# An antibody Fv on the helical surface of FliT

The surface covered by this binder is mostly helical, with acidic side chains lying beside exposed hydrophobic ones. It belongs to the flagellar protein FliT from Aeromonadaceae, and the binder is an antibody Fv of 223 residues. All structures and binding verdicts here are computed predictions, untested by experiment.

Target sequence: MSFLAQLIELDARLFAELAKDDEFDQDYFEEQLIVRADLLKNVISDGNISASESSELITRSRRLKEAAEQLQQRLGEQLKQMNKGRRSVQAYQTVKRN

Starting design: VH: QVQLQESGPGLVKPSETLSLTCTVSGFSSSRSKDHWVRQAPGKGLEWLGVISYDGTTGYNTPFTSRLTISVDTSKNQFSLKLSSVTAADTAVYYCARSYVRAFEHWGQGTLVTVSS VL: EIVLTQSPDFQSVTPKEKVTITCRASQSIRDRLHWYQQKPDQSPKLLIKHASVLESGIPSRFSGSGSGTDFTLTINSLEAEDAATYYCQQSSKSPSTFGQGTKLEIK

The two are predicted to dock like this:
């Protein structure tokens, strides 16, 4: 299996992991991003990819980045809702003491 | 380049403590983990344990009562102490480093013989 | 503890032929399986990480495949220098464990 074929398979696993909402394994995802960086070095040093394959790789890398950023944004919104709830409880407790 | 080198006595008497040091040079990060692995003559590889940069350890079950792994970050070293050794502990001892759970880097190994 | 069982234990092979070594895990380890080559009197050398990712500097005749419990190391067009013992290793659960090894000899 070529290095490019291996990278395509790894990227498929990364997208599948990102599609898991509550079951997303962040440690696994971060670990696999480091593995991806090493595999990309092999793809580049092998030099056996066409211009169209290189363009596809660039496009897929952008899609992966965007998908990861969307998940990060969703997690951030969930944290904001948790913080709003916490502040509301603190304000309620302060008023009750008076 | 990351390089690892084991050092310590090659001969240890039964019932005494086997003590080895691994000197690590090169890149370290919060993901780097340092391991001890051994191989008895003519046998397979046996993972002994791991230490993280923050000093957190994990040991293989048969060794939990006899094995201590520690780190000295000021010297870029980590060490192994295996107490109450017997002839069954005769092996080549390797230090190794992982960044993504695989052992990407290995020392040359040092033979430790347990004999009277 | 996760037991890794390699097959075969030993194989004598002709140069330029394809060699397949298998590793079976006693429970799912996803893709957290790694392959090492060890020549006599040398340290193990990482060949394949995470089931299929070739380590930098390793010849492309080496490849890995599998996920879950069944994994394969393939050497396409065997070279004389590939005579060695091969080990799989899992890193999914502590303690990390190795397969028993597969010794390859060249005819």
């Amino acid at each position: 299996m070529s290095f490019l074929a291996q990278l395509i398979e790894l990227d498929a696993r990364l997208f599948a992991e990102l599609a898991k909402d509550d079951e997303f394994d962040q440690d696994y995802f971060e670990e696999q991003l480091i593995v991806r960086a090493d595999l990309l070095k092999n793809v580049i040093s092998d030099g056996n990819i066409s211009a169209s394959e290189s363009s596809e790789l660039i496009t897929r890398s952008r899609r992966l980045k965007e998908a990861a950023e969307q998940l990060q944004q969703r997690l951030g919104e969930q944290l904001k809702q948790m913080n709003k709830g916490r502040r509301s409880v603190q304000a309620y407790q302060t008023v009750k003491r008076n | 380049q990351v390089q690892l080198q084991e050092s310590g006595p090659g001969l240890v008497k039964p019932s005494e403590t086997l003590s080895l040091t691994c000197t690590v040079s090169g890149f370290s990060s919060s993901r780097s983990k340092d391991h001890w692995v051994r191989q008895a003559p003519g046998k397979g590889l046996e993972w002994l344990g791991v230490i993280s940069y923050d000093g957190t350890t994990g040991y293989n079950t048969p060794f939990t009562s006899r094995l201590t792994i520690s780190v000295d970050t000021s010297k870029n070293q980590f060490s192994l102490k295996l107490s109450s050794v017997t002839a069954a502990d005769t092996a080549v001892y390797y230090c190794a480093r992982s960044y993504v759970r695989a052992f990407e880097h290995w020392g040359q190994g040092t033979l430790v013989t347990v004999s009277s | 503890e996760i037991v890794l069982t390699q097959s075969p234990d030993f194989q004598s092979v002709t140069p330029k032929e394809k060699v397949t070594i298998t590793c079976r895990a006693s429970q799912s380890i996803r893709d957290r399986l790694h392959w090492y080559q060890q020549k006599p009197d040398q340290s193990p050398k990482l060949l394949i990480k995470h089931a299929s990712v070739l380590e930098s500097g390793i010849p492309s005749r080496f490849s890995g495949s599998g996920s879950g419990t069944d994994f394969t190391l393939t050497i396409n067009s065997l070279e004389a220098e590939d005579a060695a013992t091969y080990y799989c290793q899992q890193s999914s659960k502590s303690p990390s464990t190795f397969g028993q090894g597969t010794k390859l000899e060249i005819k």

Numbering is sequential along each chain and follows no antibody scheme. Binder residues carry the prefix VH or VL, and unprefixed residues belong to the target. Each trial modifies the parent sequence, the best design so far, and only improvements are carried forward.

At the start, VH lies against D27, E31, I34 and V35. CDR-L1 surrounds Y28 and pairs with nearby charges, while CDR-L2 reaches from V35 and L39 across to Q6.

## CDR-L2 and the flanking salt bridges

In trial 1, VH R31P + VL K49A leaves the Fv a weaker binder by prediction. In the parent sequence, VH R31 of CDR-H1 forms a salt bridge with D27, and the framework residue VL K49 forms one with D38. The variant has no reliable placement on FliT. Removing positive charge from beside this acidic surface may be responsible, and proline may also distort the loop.

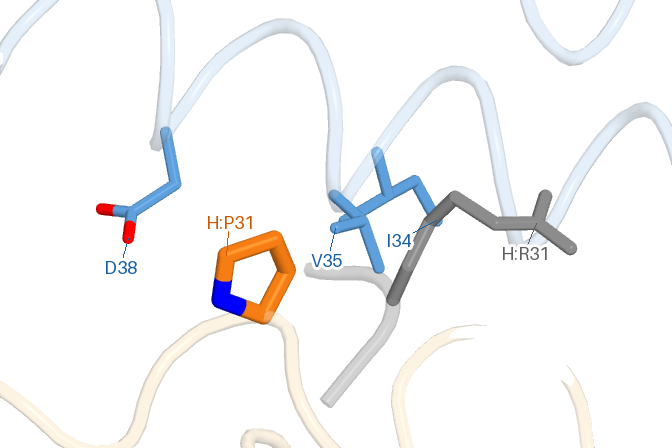
VH R31P near I34, V35 and D38, with the old binder laid onto the new pose, the old side chain gray, the new one orange and target residues blue. Here and below, any dashes link polar atoms that lie close in one sampled model; the description keeps to bonds found in a majority of the models.

In trial 2, the predicted affinity of the VL S52F variant comes out far ahead of the parent sequence. The CDR-L2 serine only grazes Q6 and R13, whereas phenylalanine rests against M1, Q6, E9, L10 and R13. The ring probably covers the leucine and the nonpolar stems of its polar neighbors. The change is kept, although VL R32 loses its salt bridge with D27.

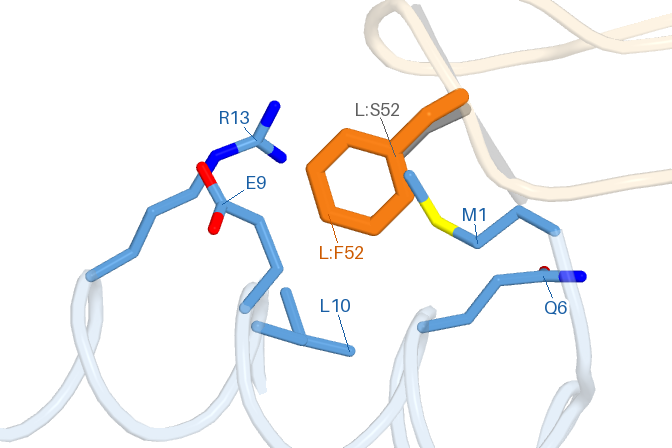
VL S52F beside M1, Q6, E9, L10 and R13.

For VH F103I + VL F52S, in trial 3, the computed binding verdict is neutral. The restored serine meets M1 and E9 and hydrogen-bonds to R13. Neither side chain at VH 103 makes lasting contact, but nearby VH Y99 gains I34 as VH V100 loses V35. These shifts do not clearly explain why removing the VL ring costs so little here.

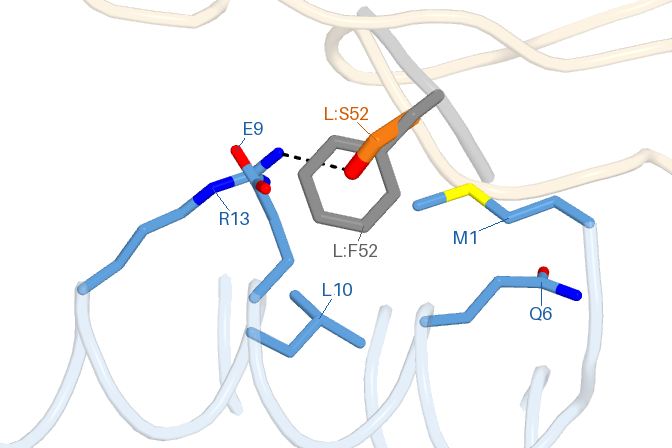
VL F52S beside M1, Q6, E9, L10 and R13.

When VH R31Y + VL F52S is modeled in trial 4, the complex is greatly destabilized. The changes remove an arginine lying against I34 and the ring covering L10, and no dependable binding geometry emerges. Since the same reversion is tolerated in trial 3, its accompanying change appears to matter.

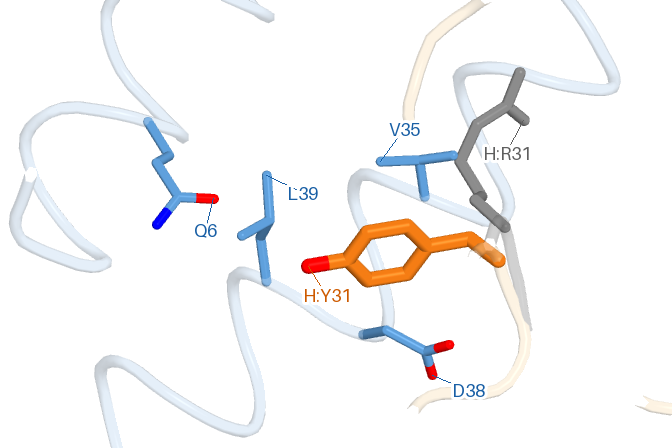
VH R31Y near Q6, V35, D38 and L39, with the old binder laid onto the new pose.

## The light-chain loops from Q6 to E31

In trial 5, the VL R32H variant is predicted to bind about as tightly as the parent sequence. Histidine replaces the salt bridge to E31 with a hydrogen bond and leans against Y28. The added ring contact may offset the lost charge pairing.

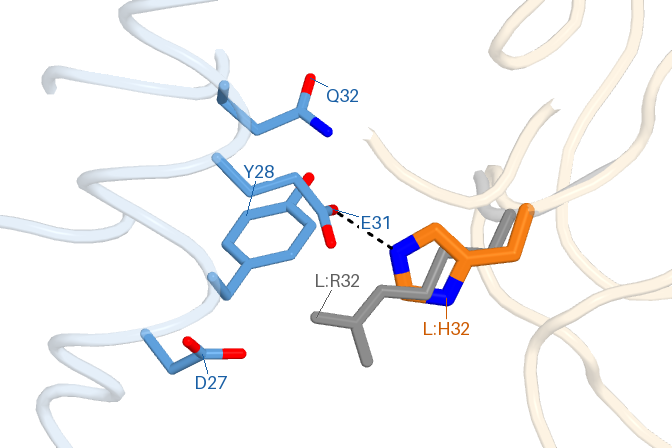
VL R32H among D27, Y28, E31 and Q32.

Trial 6, VL F52Q + VL S56R, has lower predicted affinity than the parent sequence. Glutamine merely skims the patch that phenylalanine covers. Arginine retains the serine's hydrogen bond to N42 and adds one to S45. The lost packing is the likelier cause, though this trial does not separate the changes.

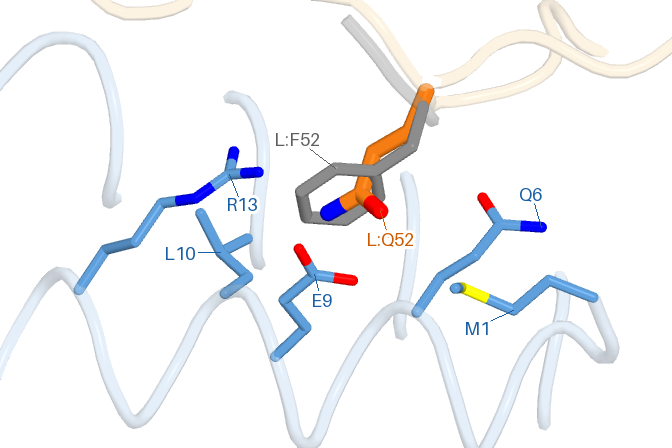
VL F52Q beside M1, Q6, E9, L10 and R13.

In trial 7, VL D31V + VL R32Y + VL F52Y leaves the Fv about equally good in predicted binding. Valine gives up the aspartate's salt bridge to R13 and hydrogen bond to Y28. VL Y32 lies against Y28 and hydrogen-bonds to E31, while VL Y52 contacts Q6 and L39 and hydrogen-bonds to R13. The tyrosines thus engage the aspartate's former partners, which may compensate.

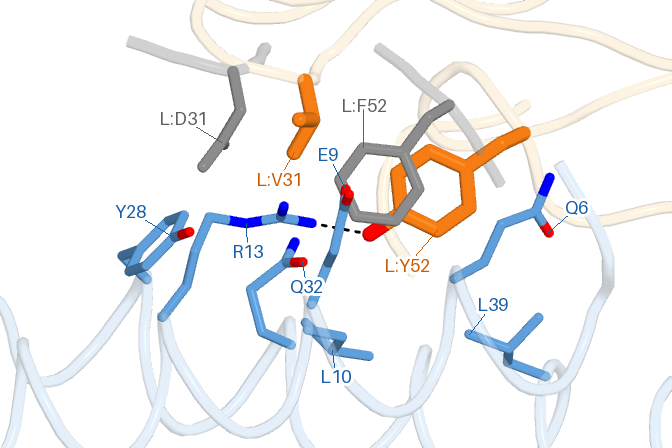
VL F52Y and VL D31V with Q6, L10, R13, Y28, Q32 and L39.

In trial 8, the computed affinity of VH R31D + VL R30N + VL D31N comes out behind the parent sequence. VH 31 loses its hold on I34, VL 30 its salt bridges to E17 and D25, and VL 31 its salt bridge to R13. Both asparagines still touch Y28, and VL N31 hydrogen-bonds to Y28 and Q32. Neutral contacts apparently fail to make up for this combined loss of charge complementarity.

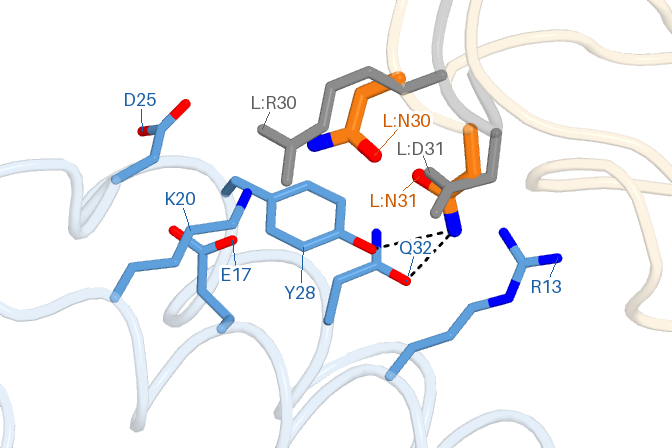
VL D31N and VL R30N with R13, E17, K20, D25, Y28 and Q32.

For VL D31R + VL R32S, in trial 9, the predicted verdict is strongly unfavorable. The side chains that pair with R13 and E31 are both replaced, and the variant cannot be placed with confidence. Valine is tolerated at VL 31 in trial 7, so repulsion between the new arginine and R13 is a plausible cause. Serine may also be too short to reach E31.

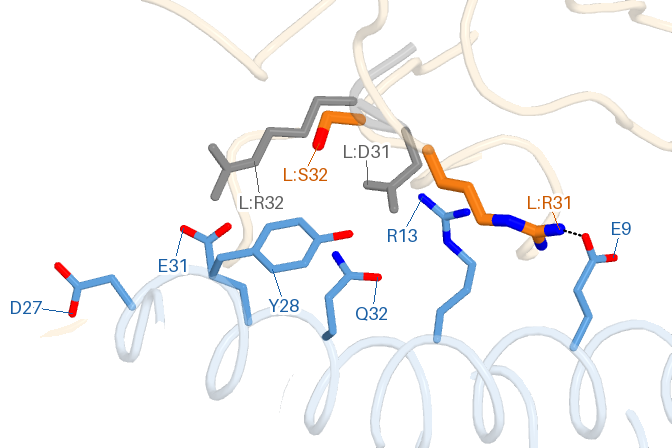
VL D31R and VL R32S with E9, R13, D27, Y28, E31 and Q32.

## The acidic patch at D27 and E31

When VH R101L + VL L54M is modeled in trial 10, the stability of the complex is essentially unaffected. Leucine in CDR-H3 forfeits the arginine's salt bridge and scarcely reaches E31. Methionine keeps the backbone hydrogen bond to Q6 and adds packing there, but lacks the bond to N42. A new salt bridge from VH R31 to E30 may help balance the losses.

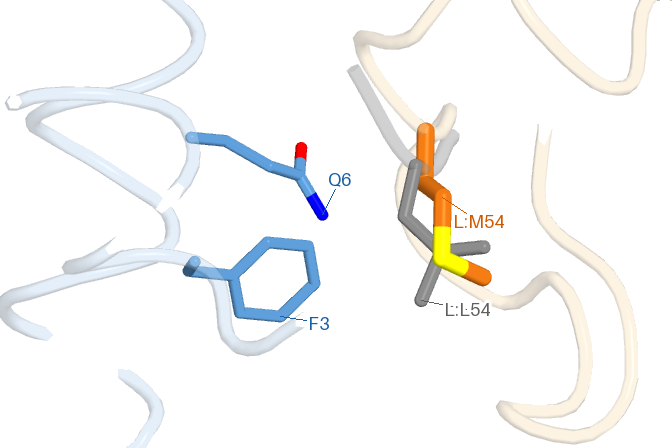
VL L54M beside F3 and Q6.

In trial 11, the VL R32Y variant is expected to bind about as tightly as the parent sequence. Like histidine, tyrosine trades the E31 salt bridge for a hydrogen bond and contact with Y28. A polar ring seems as acceptable here as a positive charge.

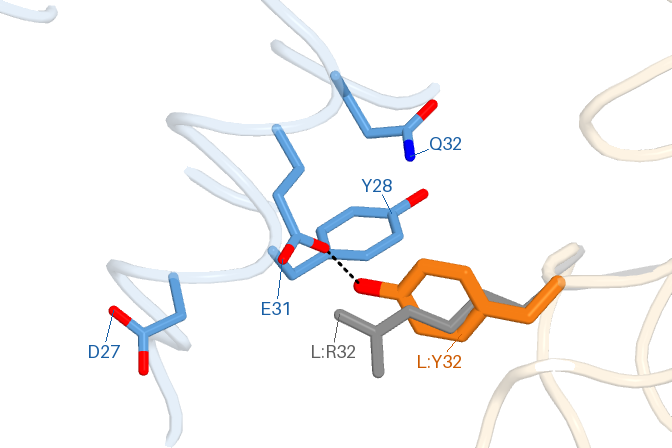
VL R32Y among D27, Y28, E31 and Q32.

Trial 12, VH R101K, has a predicted affinity similar to that of the parent sequence. Lysine preserves the salt bridge to E31, and both it and VL R32 now pair with D27, while VL L54 loses its backbone bond to N42. Surface salt bridges often add little, because charged groups must shed water to form them, and that may apply here.

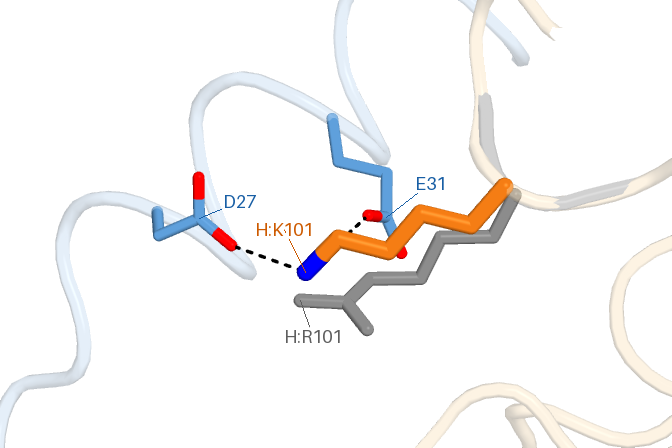
VH R101K beside D27 and E31.

## CDR-L2 between the helices

In trial 13, VL V53I + VL L54S makes the Fv a stronger binder by prediction. The larger isoleucine contacts L39 where valine contacts V35. Serine keeps the backbone hydrogen bond to Q6 and adds another through its side chain. Elsewhere, VH Y99 gains I34 and VL H50 loses E31 and Q32. Either change could supply the benefit, and both enter the parent sequence.

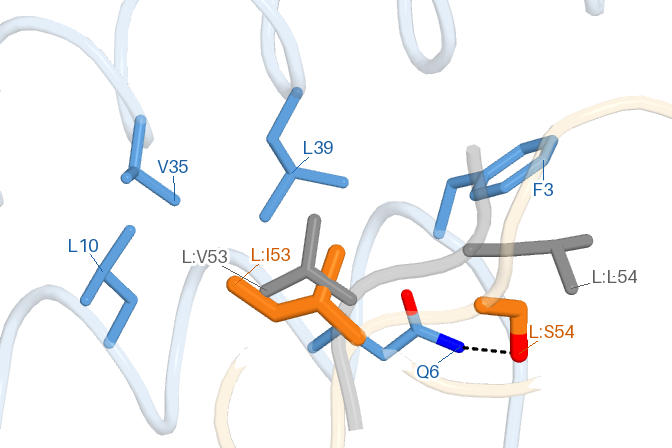
VL V53I and VL L54S with F3, Q6, L10, V35 and L39.

In trial 14, the modeled affinity of VL F52Q falls behind this new parent sequence. Glutamine hydrogen-bonds to the backbone of Q6 and touches E9, but abandons L10 and R13. Made alone, the change supports the inference from trial 6 that broad ring packing suits this patch better than a flexible amide does.

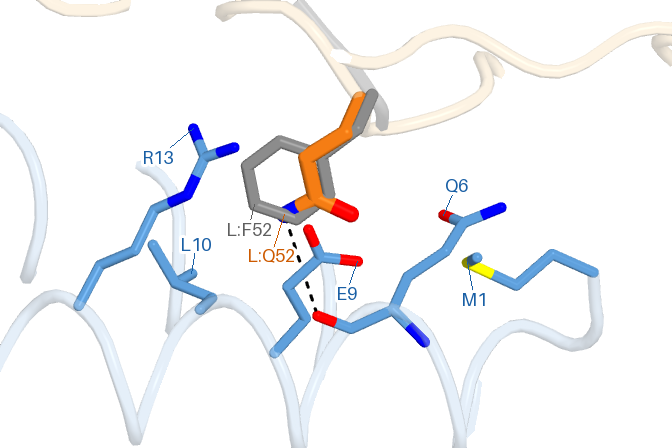
VL F52Q beside M1, Q6, E9, L10 and R13.

For VH R31N + VL H50R, in trial 15, the computed verdict is unfavorable. Asparagine maintains contact with I34. At VL 50, the histidine's packing against V35 gives way to a salt bridge with E31, a hydrogen bond to Q32 and contact with Y28. The contacts alone do not explain the decline, which could reflect the cost of burying arginine or the charge removed at VH 31.

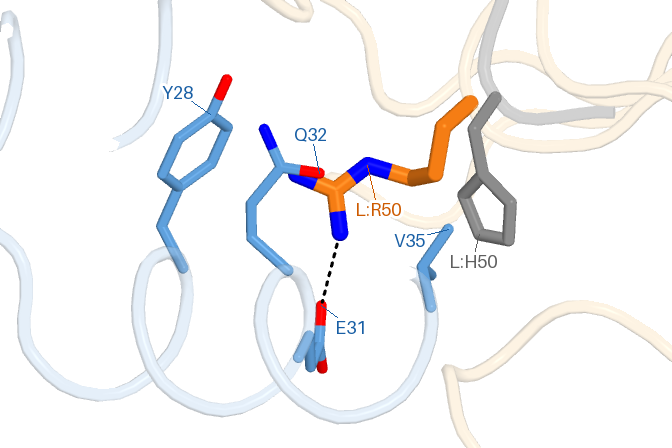
VL H50R among Y28, E31, Q32 and V35.

## CDR-H3 and the edges of the site

When VH R101K + VL S56N is modeled in trial 16, the complex is destabilized. Lysine again pairs with D27 and E31, and asparagine settles against N42, which serine only brushes. VH Y99 loses I34. The lysine alone is neutral in trial 12, so suspicion falls on the asparagine or the combination, although the parent sequence has since changed.

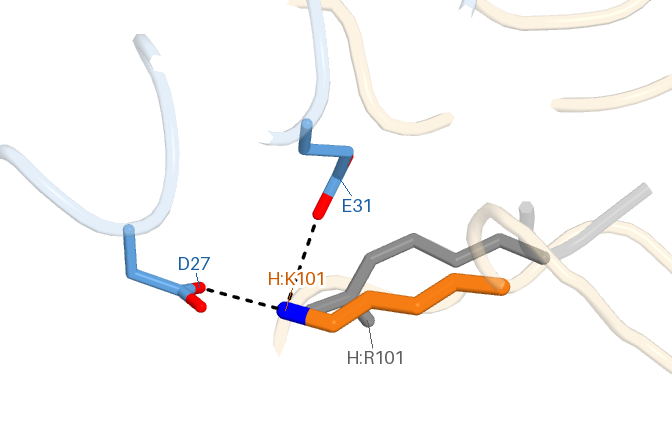
VH R101K beside D27 and E31.

In trial 17, the VH Y99H + VL R30K + VL R32Y variant is predicted to bind more tightly than the parent sequence. Histidine exchanges packing against I34 for a hydrogen bond to D38. Lysine retains D25 and Y28, giving up the E17 salt bridge but also escaping the like charge of K20. Tyrosine again engages Y28 and E31. Since it is neutral alone in trial 11, the gain may come from the other changes or from the combination. All three are kept.

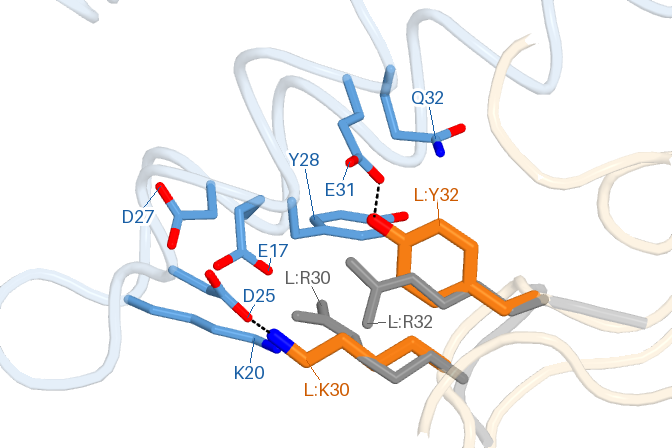
VL R30K and VL R32Y with E17, K20, D25, Y28 and E31.

## The interface as a whole

The best design carries VH Y99H + VL R30K + VL R32Y + VL S52F + VL V53I + VL L54S. Its predicted binding is far better than that of the starting design, and its interface is modeled with confidence.

Final design: VH: QVQLQESGPGLVKPSETLSLTCTVSGFSSSRSKDHWVRQAPGKGLEWLGVISYDGTTGYNTPFTSRLTISVDTSKNQFSLKLSSVTAADTAVYYCARSHVRAFEHWGQGTLVTVSS VL: EIVLTQSPDFQSVTPKEKVTITCRASQSIKDYLHWYQQKPDQSPKLLIKHAFISESGIPSRFSGSGSGTDFTLTINSLEAEDAATYYCQQSSKSPSTFGQGTKLEIK

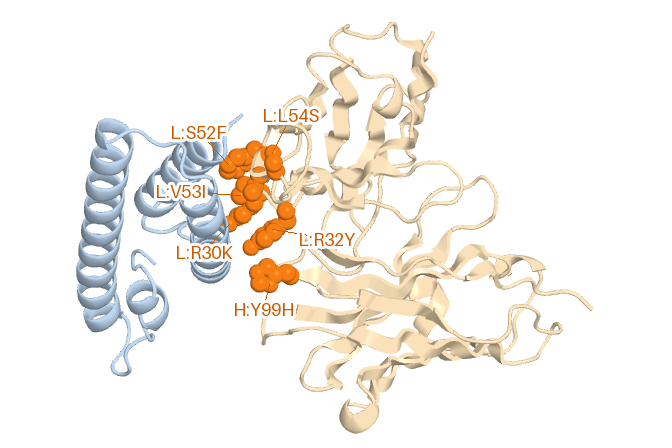
The final complex, with FliT pale blue, the binder pale orange and the side chains that differ from the start as orange spheres.

The predictions favor, most clearly, an aromatic ring at VL 52 covering Q6, E9, L10 and R13. Phenylalanine there is the only change shown to help by itself. Beside it, they favor the pairing of isoleucine at VL 53, against L39, with serine at VL 54, bonded to Q6. VL H50 and VH V100 cover V35, although the valine is never varied.

Around Y28 and the acidic residues, the favored arrangement has a positive side chain at VL 30 facing D25, aspartate at VL 31 facing R13, and histidine at VH 99 bonded to D38. VH R31 and VH R101 pair with E31. VL 32 accepts arginine, histidine or tyrosine, each able to bond to E31, and the charge at VH 101 appears dispensable in at least one setting.

Glutamine at VL 52 is best avoided. On the less direct evidence of combined changes, the predictions also disfavor arginine at VL 31 or VL 50, replacement of VH R31, and removal of several complementary charges with no new packing in return. Extra salt bridges alone do not reliably improve predicted binding to this surface.